# A two-helix minibinder on a fibronectin type-III domain-containing protein

We begin with a 67-residue binder whose two helices lie against a surface made mostly of loops. Its target is a fibronectin type-III domain-containing protein from a candidate division KSB1 bacterium.

Target sequence: MAMKRAAGLAILLAGCVTVTHVRDVLELPPPQQVQSRREGNTATIFWQAGAENRQADFDGYLLYVSPRSLATAPLRDMPAPIVIAKGLTEHTIVIGDSLPLFIHVRSRAGRNKISLPSLPELIIK

Starting binder: SEEIKKWLRKNLKKAQANKRETKKKIKKLEKTMKPGDEEQEEEYRHLLSEKYFFKLLIKRFRRLLAQ

Predicted starting complex, target first:
């Protein structure tokens, strides 16, 4: 009985945090036309900057590279990203023996604003 | 463009399934959660955030499929 009353308070706090994160994600568009070109054991991932650059607090991109698809993975399950400075729209990775690779890019802005992944997910085979 | 729509349909189904699993975890935690347990409260916040991320992904996939 008493534990259910205290659980109601915890739910309210979690609800406020969730609403804030949802709004920030919706307002920050991901980069477009994420593509790759392969040269030997390297791949260059490149994209076209878009509406994300018009955000006043735009802060570059996060490049995700994984041996598994990340298309529907929650943010908590993402690997450590490669941080891409604002003004840059490409990055070169060493492929090695780790194929296939699944790749996407997200925009970053201000405090904790991270876009949805670029679509579609890029696969290097 | 048909290849992209096939990809969207496949991943829409995955996102819907993942949202359902997240909702199950939320219900389980709501039944057992102890007030003041910071580990459980943090997990609850993460699960609510996950549910919203999948909701947004599903909405975006549906919008793109309607084009």

The binder's first helix reaches target Thr72 and the stretch from Leu119 to Glu121. Its second runs from target Arg76, past Pro74, to a hydrophobic patch around Leu116 and Leu119. All structures and outcomes here are computed, not measured.

Mutations are always in the binder, and each variant is compared with the parent sequence, the best design up to that point.

## The second helix, from target Arg76 to Leu119

We start with Glu50Asp. Glu50 rests on target Pro74 and forms a salt bridge with target Arg76. This variant is predicted to engage the target more strongly than the parent sequence, and it takes over that role. Asp50 keeps both contacts while the pose shifts, so the shorter acid may let the helix settle more comfortably.

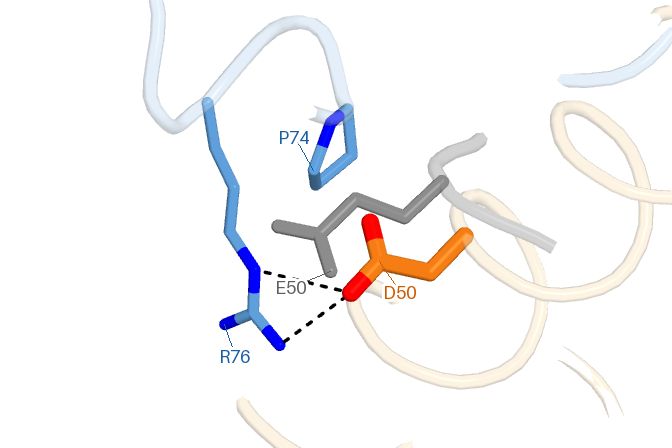
Glu50Asp beside target Pro74 and Arg76, with the old side chain gray, the new one orange and the target's residues blue. Throughout, dashed lines are the polar contacts of just the one model drawn; the discussion ignores those that don't recur across predictions.

Next come Glu43Thr, Leu47Ala, Leu57Gln and Phe61Met. Glu43 pairs with target Arg76, which Leu47 grazes, while Leu57 meets target Thr72 and Phe61 target Leu119. Were the binder to take these on, we would expect a large loss of binding. The complex cannot be placed reliably. Losing a salt bridge and making a hydrophobic contact polar are both plausible causes.

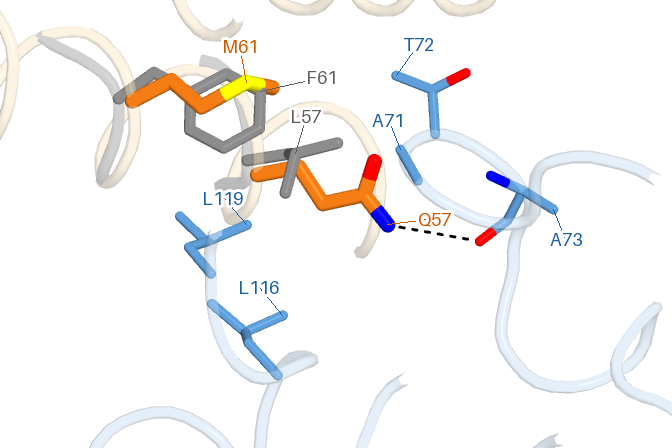
Leu57Gln and Phe61Met near target Thr72, Leu116 and Leu119.

Now take Leu8Phe, Tyr52Arg, Lys59Arg and Arg60Met. Leu8 brushes target Leu119, Tyr52 covers target Val22, and Lys59 has no steady partner. Arg60 lies along target Pro30, Leu116 and Leu119, hydrogen-bonding to the backbone of target Pro117. According to the prediction, this set holds the target better, and we keep it. In a shifted pose, Phe8 sits on target Leu119 and Pro120, Met60 retains both leucines, Arg52 skims target Asp24, and Arg59 remains free. Extra hydrophobic cover may help, though no mutation is isolated.

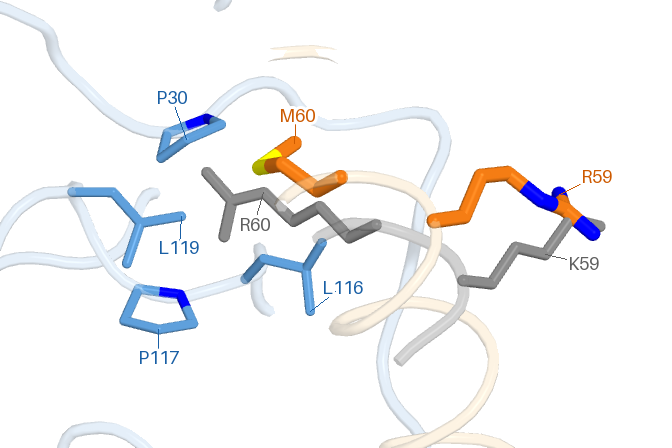
Arg60Met and Lys59Arg with target Pro30, Leu116, Pro117 and Leu119.

## Around target Thr72 and Arg76

Lys14Arg and Leu57Val change two residues that lean on target Thr72. The variant is predicted to engage far less strongly than the parent sequence, and no dependable pose emerges. Valine is shorter than leucine and less suited to a helix, so position 57 is a reasonable suspect.

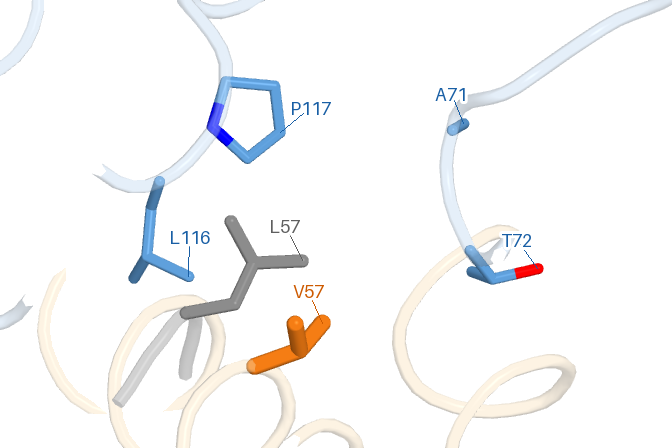
Leu57Val near target Ala71, Thr72, Leu116 and Pro117.

Glu43Ala and His46Asn alter the salt bridge to target Arg76 and a histidine lying against that arginine. The expected result is a loss of binding. The pose moves, and Asn46 still touches the arginine, but Ala43 has no lasting contact. The missing charge pair is the likelier explanation.

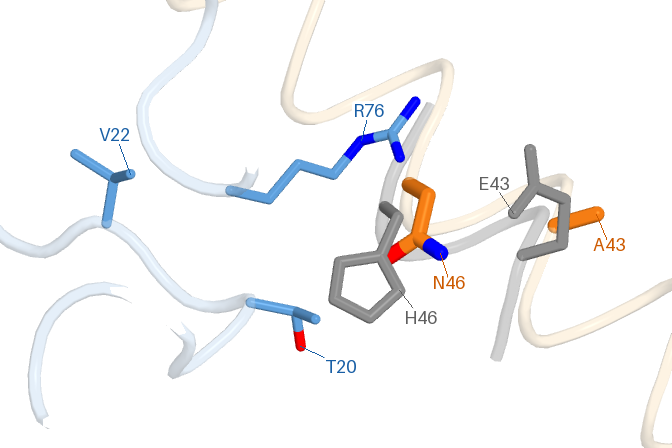
His46Asn and Glu43Ala with target Thr20, Val22 and Arg76.

Consider Ala15Ser, Leu47Ala, Ser49Gln and Leu64Phe. The first three old residues lightly touch target Thr72, Arg76 and Arg23, respectively, and Leu64 rests on target Leu119. The prediction makes this binder much worse at holding on. Ser15 stays peripheral, Ala47 and Phe64 lose contact, and Gln49 finds target Thr18 and Val19. The accompanying shift breaks Glu43's salt bridge, which may outweigh those new contacts.

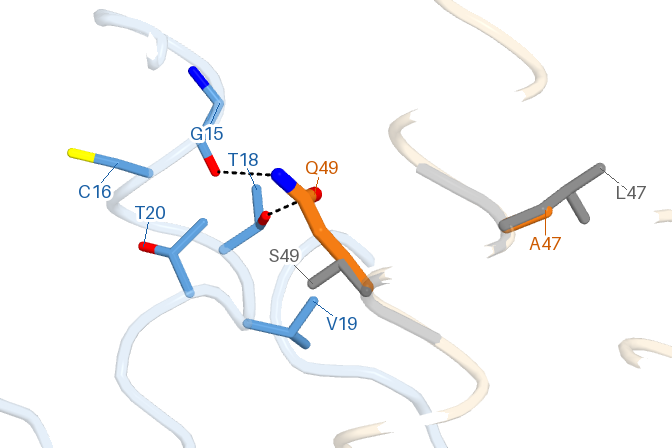
Ser49Gln and Leu47Ala near target Thr18, Val19 and Thr20, with the old binder laid onto the new pose.

We turn to Asp50Tyr, Arg52Gln, Phe54Ala and Leu64Ile. Asp50 and Phe54 share target Pro74, with Asp50 also bridging to target Arg76. Arg52 skims target Asp24, and Leu64 meets target Leu119. Modelled binding is far weaker than for the parent sequence, with no trustworthy pose. Removing both an acid and an aromatic ring beside the proline probably undermines the site.

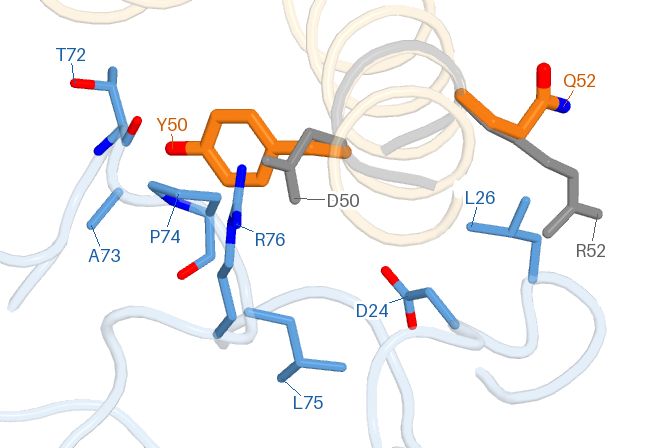
Asp50Tyr and Arg52Gln with target Asp24, Pro74 and Arg76, the variant laid onto the earlier design's pose.

## The first helix and its contacts

Lys14Glu and Leu64Lys replace residues touching target Thr72 and Leu119, respectively. Adopting them is predicted to improve binding, and both carry forward. Glu14 stays on the threonine and Lys64 leaves the interface. As the pose adjusts, Arg52 gains a hydrogen bond to the backbone of target Val25, so the benefit may be indirect.

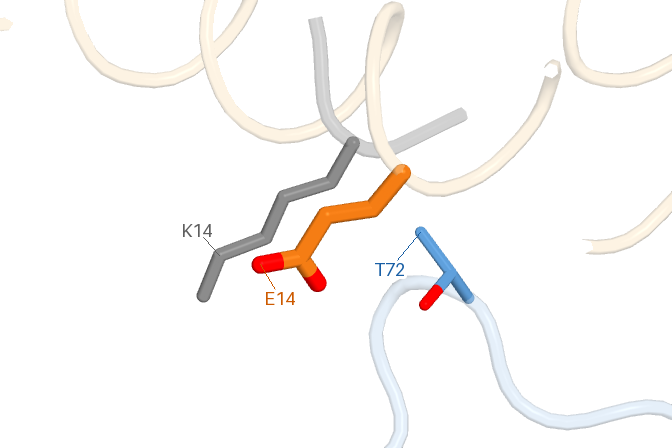
Lys14Glu beside target Thr72.

Then we have Asn18Asp and Arg45Glu. Asn18 hydrogen-bonds to the backbone of target Thr72, and Arg45 grazes target Val22. By the prediction, the hold becomes much worse. Asp18 still bonds to the threonine, but not to its backbone, and Glu45 makes no steady contact. The binder shifts, gaining a bond from His46 to target Arg76 but losing Arg52's backbone bond and Asn11's contact with the threonine. Aspartate lacks asparagine's hydrogen-bond donor, which may matter here.

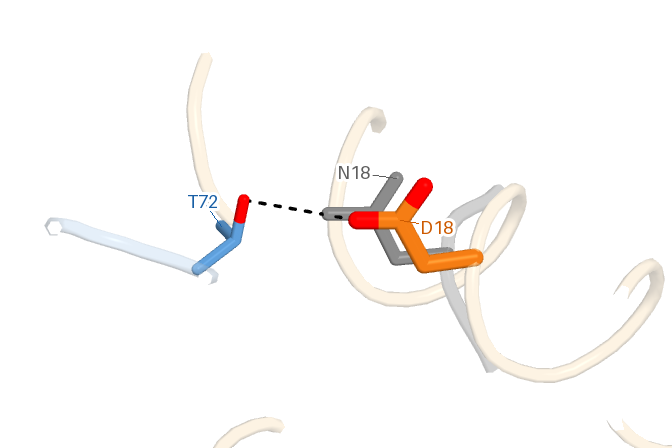
Asn18Asp beside target Thr72.

Phe8Leu and Glu14Lys restore two starting residues, where Phe8 covers target Leu119 and Glu14 meets target Thr72. This variant is predicted to engage about as strongly as the parent sequence, which we retain. Leu8 only brushes its partner, while Lys14 keeps the threonine. Unless their effects cancel, neither position explains much of the earlier gains.

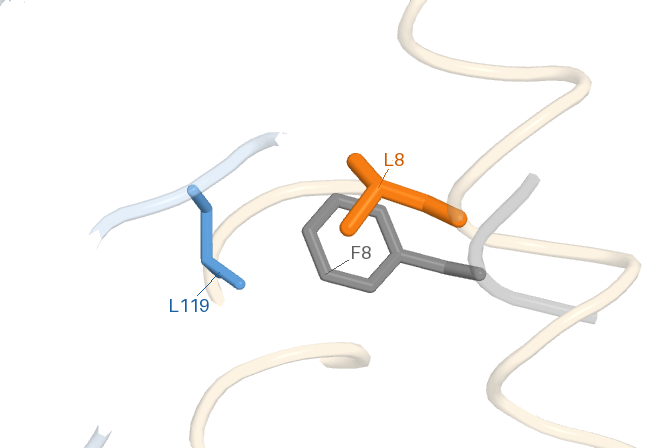
Phe8Leu beside target Leu119.

## Along the second helix

With Glu42Asp and Asp50Glu, we change a residue grazing target His21 and the acid beside target Pro74 and Arg76. Here we would expect binding to weaken. Asp42 reaches target Met3, and Glu50 keeps the same partners as Asp50. The contacts explain little, but the result agrees with the earlier preference for aspartate at position 50.

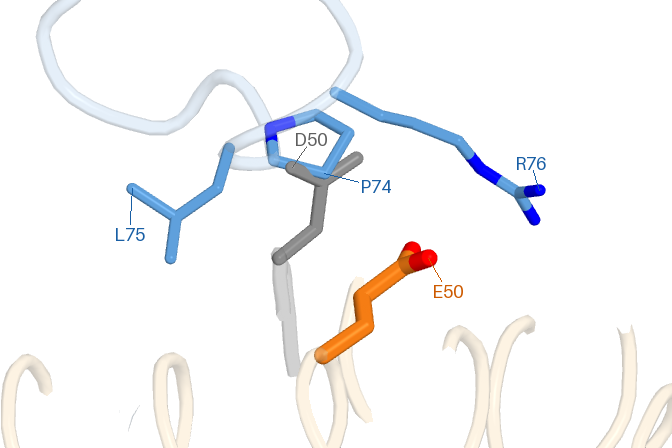
Asp50Glu with target Pro74, Leu75 and Arg76.

Glu42Arg and Leu47Ile involve only glancing contacts, with target His21 and Arg76, respectively. The prediction has this binder holding far less well. Arg42 has no steady partner and Ile47 stays marginal. Arg52 trades its backbone bond for contact with target Val22, while Asp50 and Leu56 gain some packing. These small changes do not readily explain so large a drop.

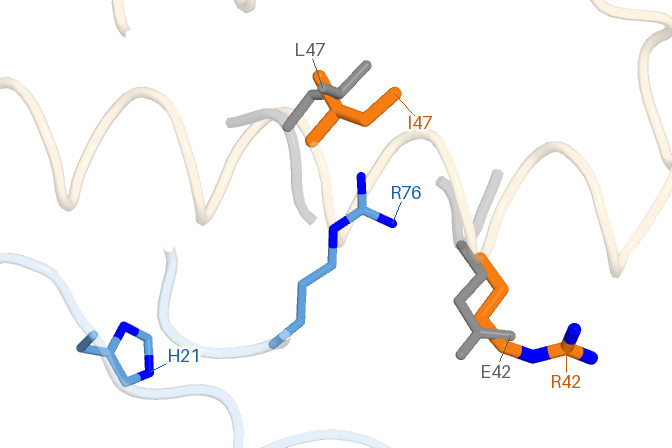
Leu47Ile and Glu42Arg with target His21 and Arg76.

Now combine Glu43Asn, Leu47Tyr, Leu56Val and Phe61Val. Glu43 and Leu47 face target Arg76, Leu56 lies on target Val25 and Leu116, and Phe61 on target Leu119. Predicted engagement falls far below that of the parent sequence, and the placement is uncertain. Neutralizing the acid while shrinking two hydrophobic side chains could loosen both ends of the interface.

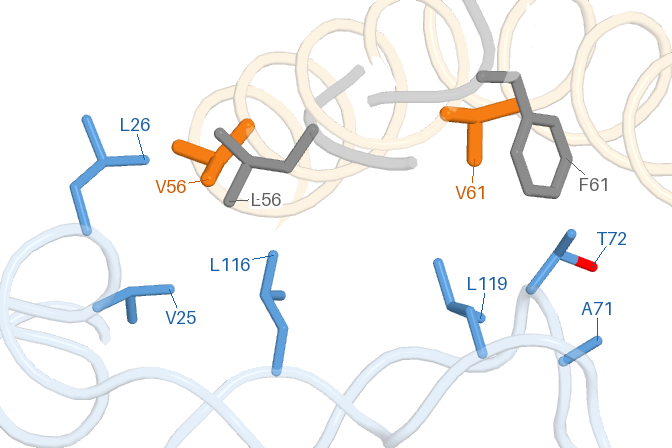
Leu56Val and Phe61Val near target Val25, Leu116 and Leu119.

## Where the helices meet the target's loops

Next are Asn18Asp, Ser49Glu, Arg52Tyr and Met60Asp. Asn18 and Arg52 bond to the target backbone at Thr72 and Val25, Ser49 touches target Val22, and Met60 covers target Leu116 and Leu119. Taking these on would bring a large predicted loss of binding. No reliable pose appears. A short, charged aspartate against two leucines is one likely liability.

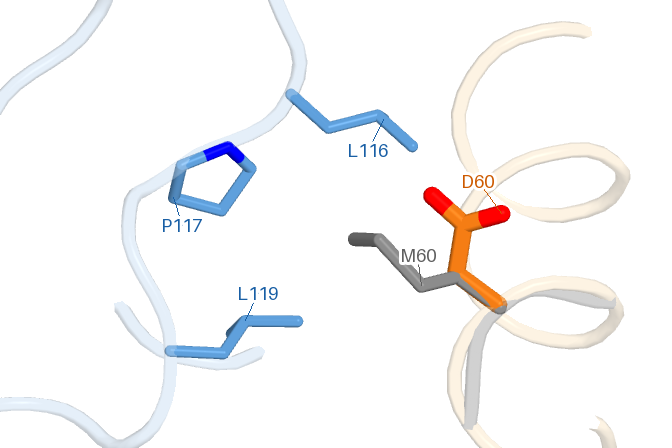
Met60Asp near target Leu116, Pro117 and Leu119, the variant laid onto the earlier design's pose.

Ala15Gln and Phe54Trp enlarge a residue brushing target Thr72 and the ring resting on target Pro74. According to the prediction, the hold is much worse. Without a credible pose, we can only suggest that the added bulk crowds this loop.

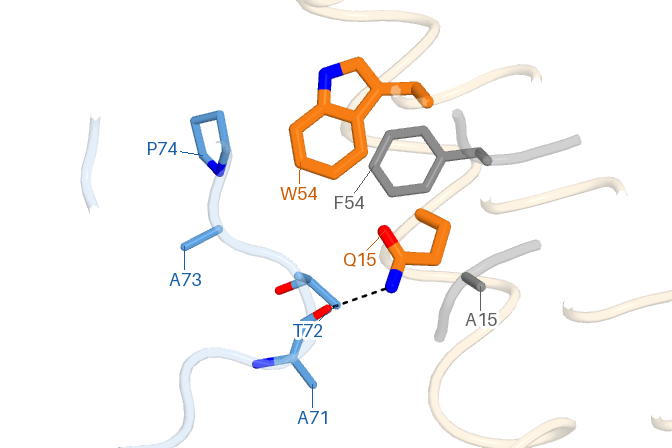
Phe54Trp and Ala15Gln beside the target loop from Ala71 to Pro74.

Consider Trp7Glu and Phe61Leu. Trp7 spreads across target Ala71, Leu119, Pro120 and Glu121, and Phe61 touches target Leu119. The variant is predicted to engage more strongly, and it becomes the parent sequence. Leu61 keeps its partner, while Glu7 sits near the like charge of target Glu121. New hydrogen bonds join Glu14 to target Thr72, Ser49 to the target backbone at Arg23, and Asp50 to that at Leu75. Asp50 loses its salt bridge, and Phe53 leaves target Pro74. Smaller side chains may permit this rearrangement, though we cannot credit either alone.

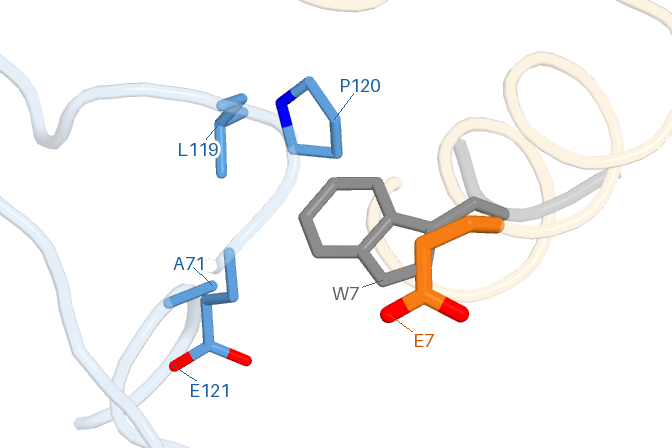
Trp7Glu with target Ala71, Leu119, Pro120 and Glu121.

Glu43Pro and Phe54Trp change the acid paired with target Arg76 and the ring on target Ala73 and Pro74. We would expect a large loss of binding, and the pose is unresolved. Proline removes the charge and can distort the helix, while tryptophan may again be too bulky.

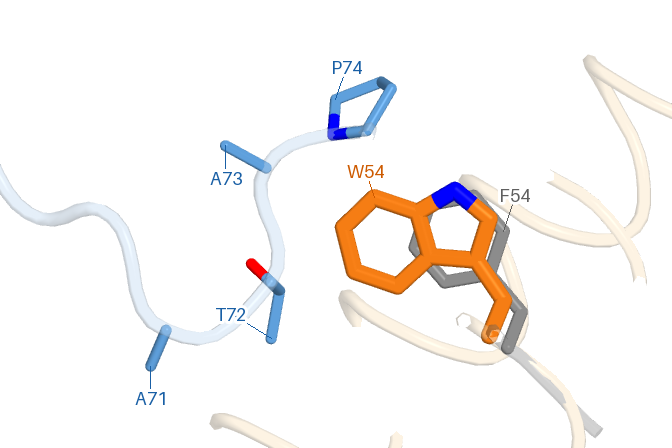
Phe54Trp beside target Ala73 and Pro74, the variant laid onto the earlier design's pose.

## What this surface asks of a binder

The best design carries Trp7Glu, Leu8Phe, Lys14Glu, Glu50Asp, Tyr52Arg, Lys59Arg, Arg60Met, Phe61Leu and Leu64Lys. Its interface is confidently modelled, and its predicted binding is far better than at the start.

Final binder: SEEIKKEFRKNLKEAQANKRETKKKIKKLEKTMKPGDEEQEEEYRHLLSDKRFFKLLIRMLRRKLAQ

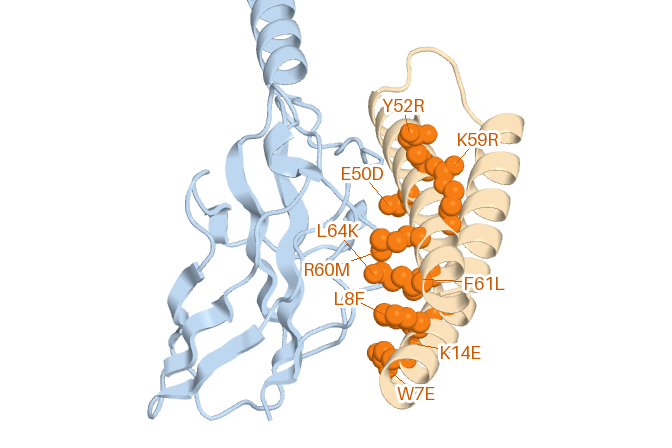
The whole final complex, with the target pale blue, the binder pale orange and side chains that differ from the start as orange spheres.

The predictions favor a hydrophobic face on the second helix. Phe53, Leu56, Leu57, Met60 and Leu61 together cover target Val25, Leu116, Pro117 and Leu119, while Phe54 fits against target Ala73 and Pro74. Around that face they favor polar partners: Glu43 for target Arg76, a short acid at position 50, and Asn18 for the backbone of target Thr72. In the final model, Arg59 also pairs with target Glu27. Positions 8 and 14 look tolerant, and neither Trp7 nor Leu64 appears essential.

Most mutations came in groups, so the cautions are inferences. The predictions argue against removing the acid at 43, replacing Leu47 or Leu57, making Phe54 much larger or smaller, and putting aspartate at 18 or 60.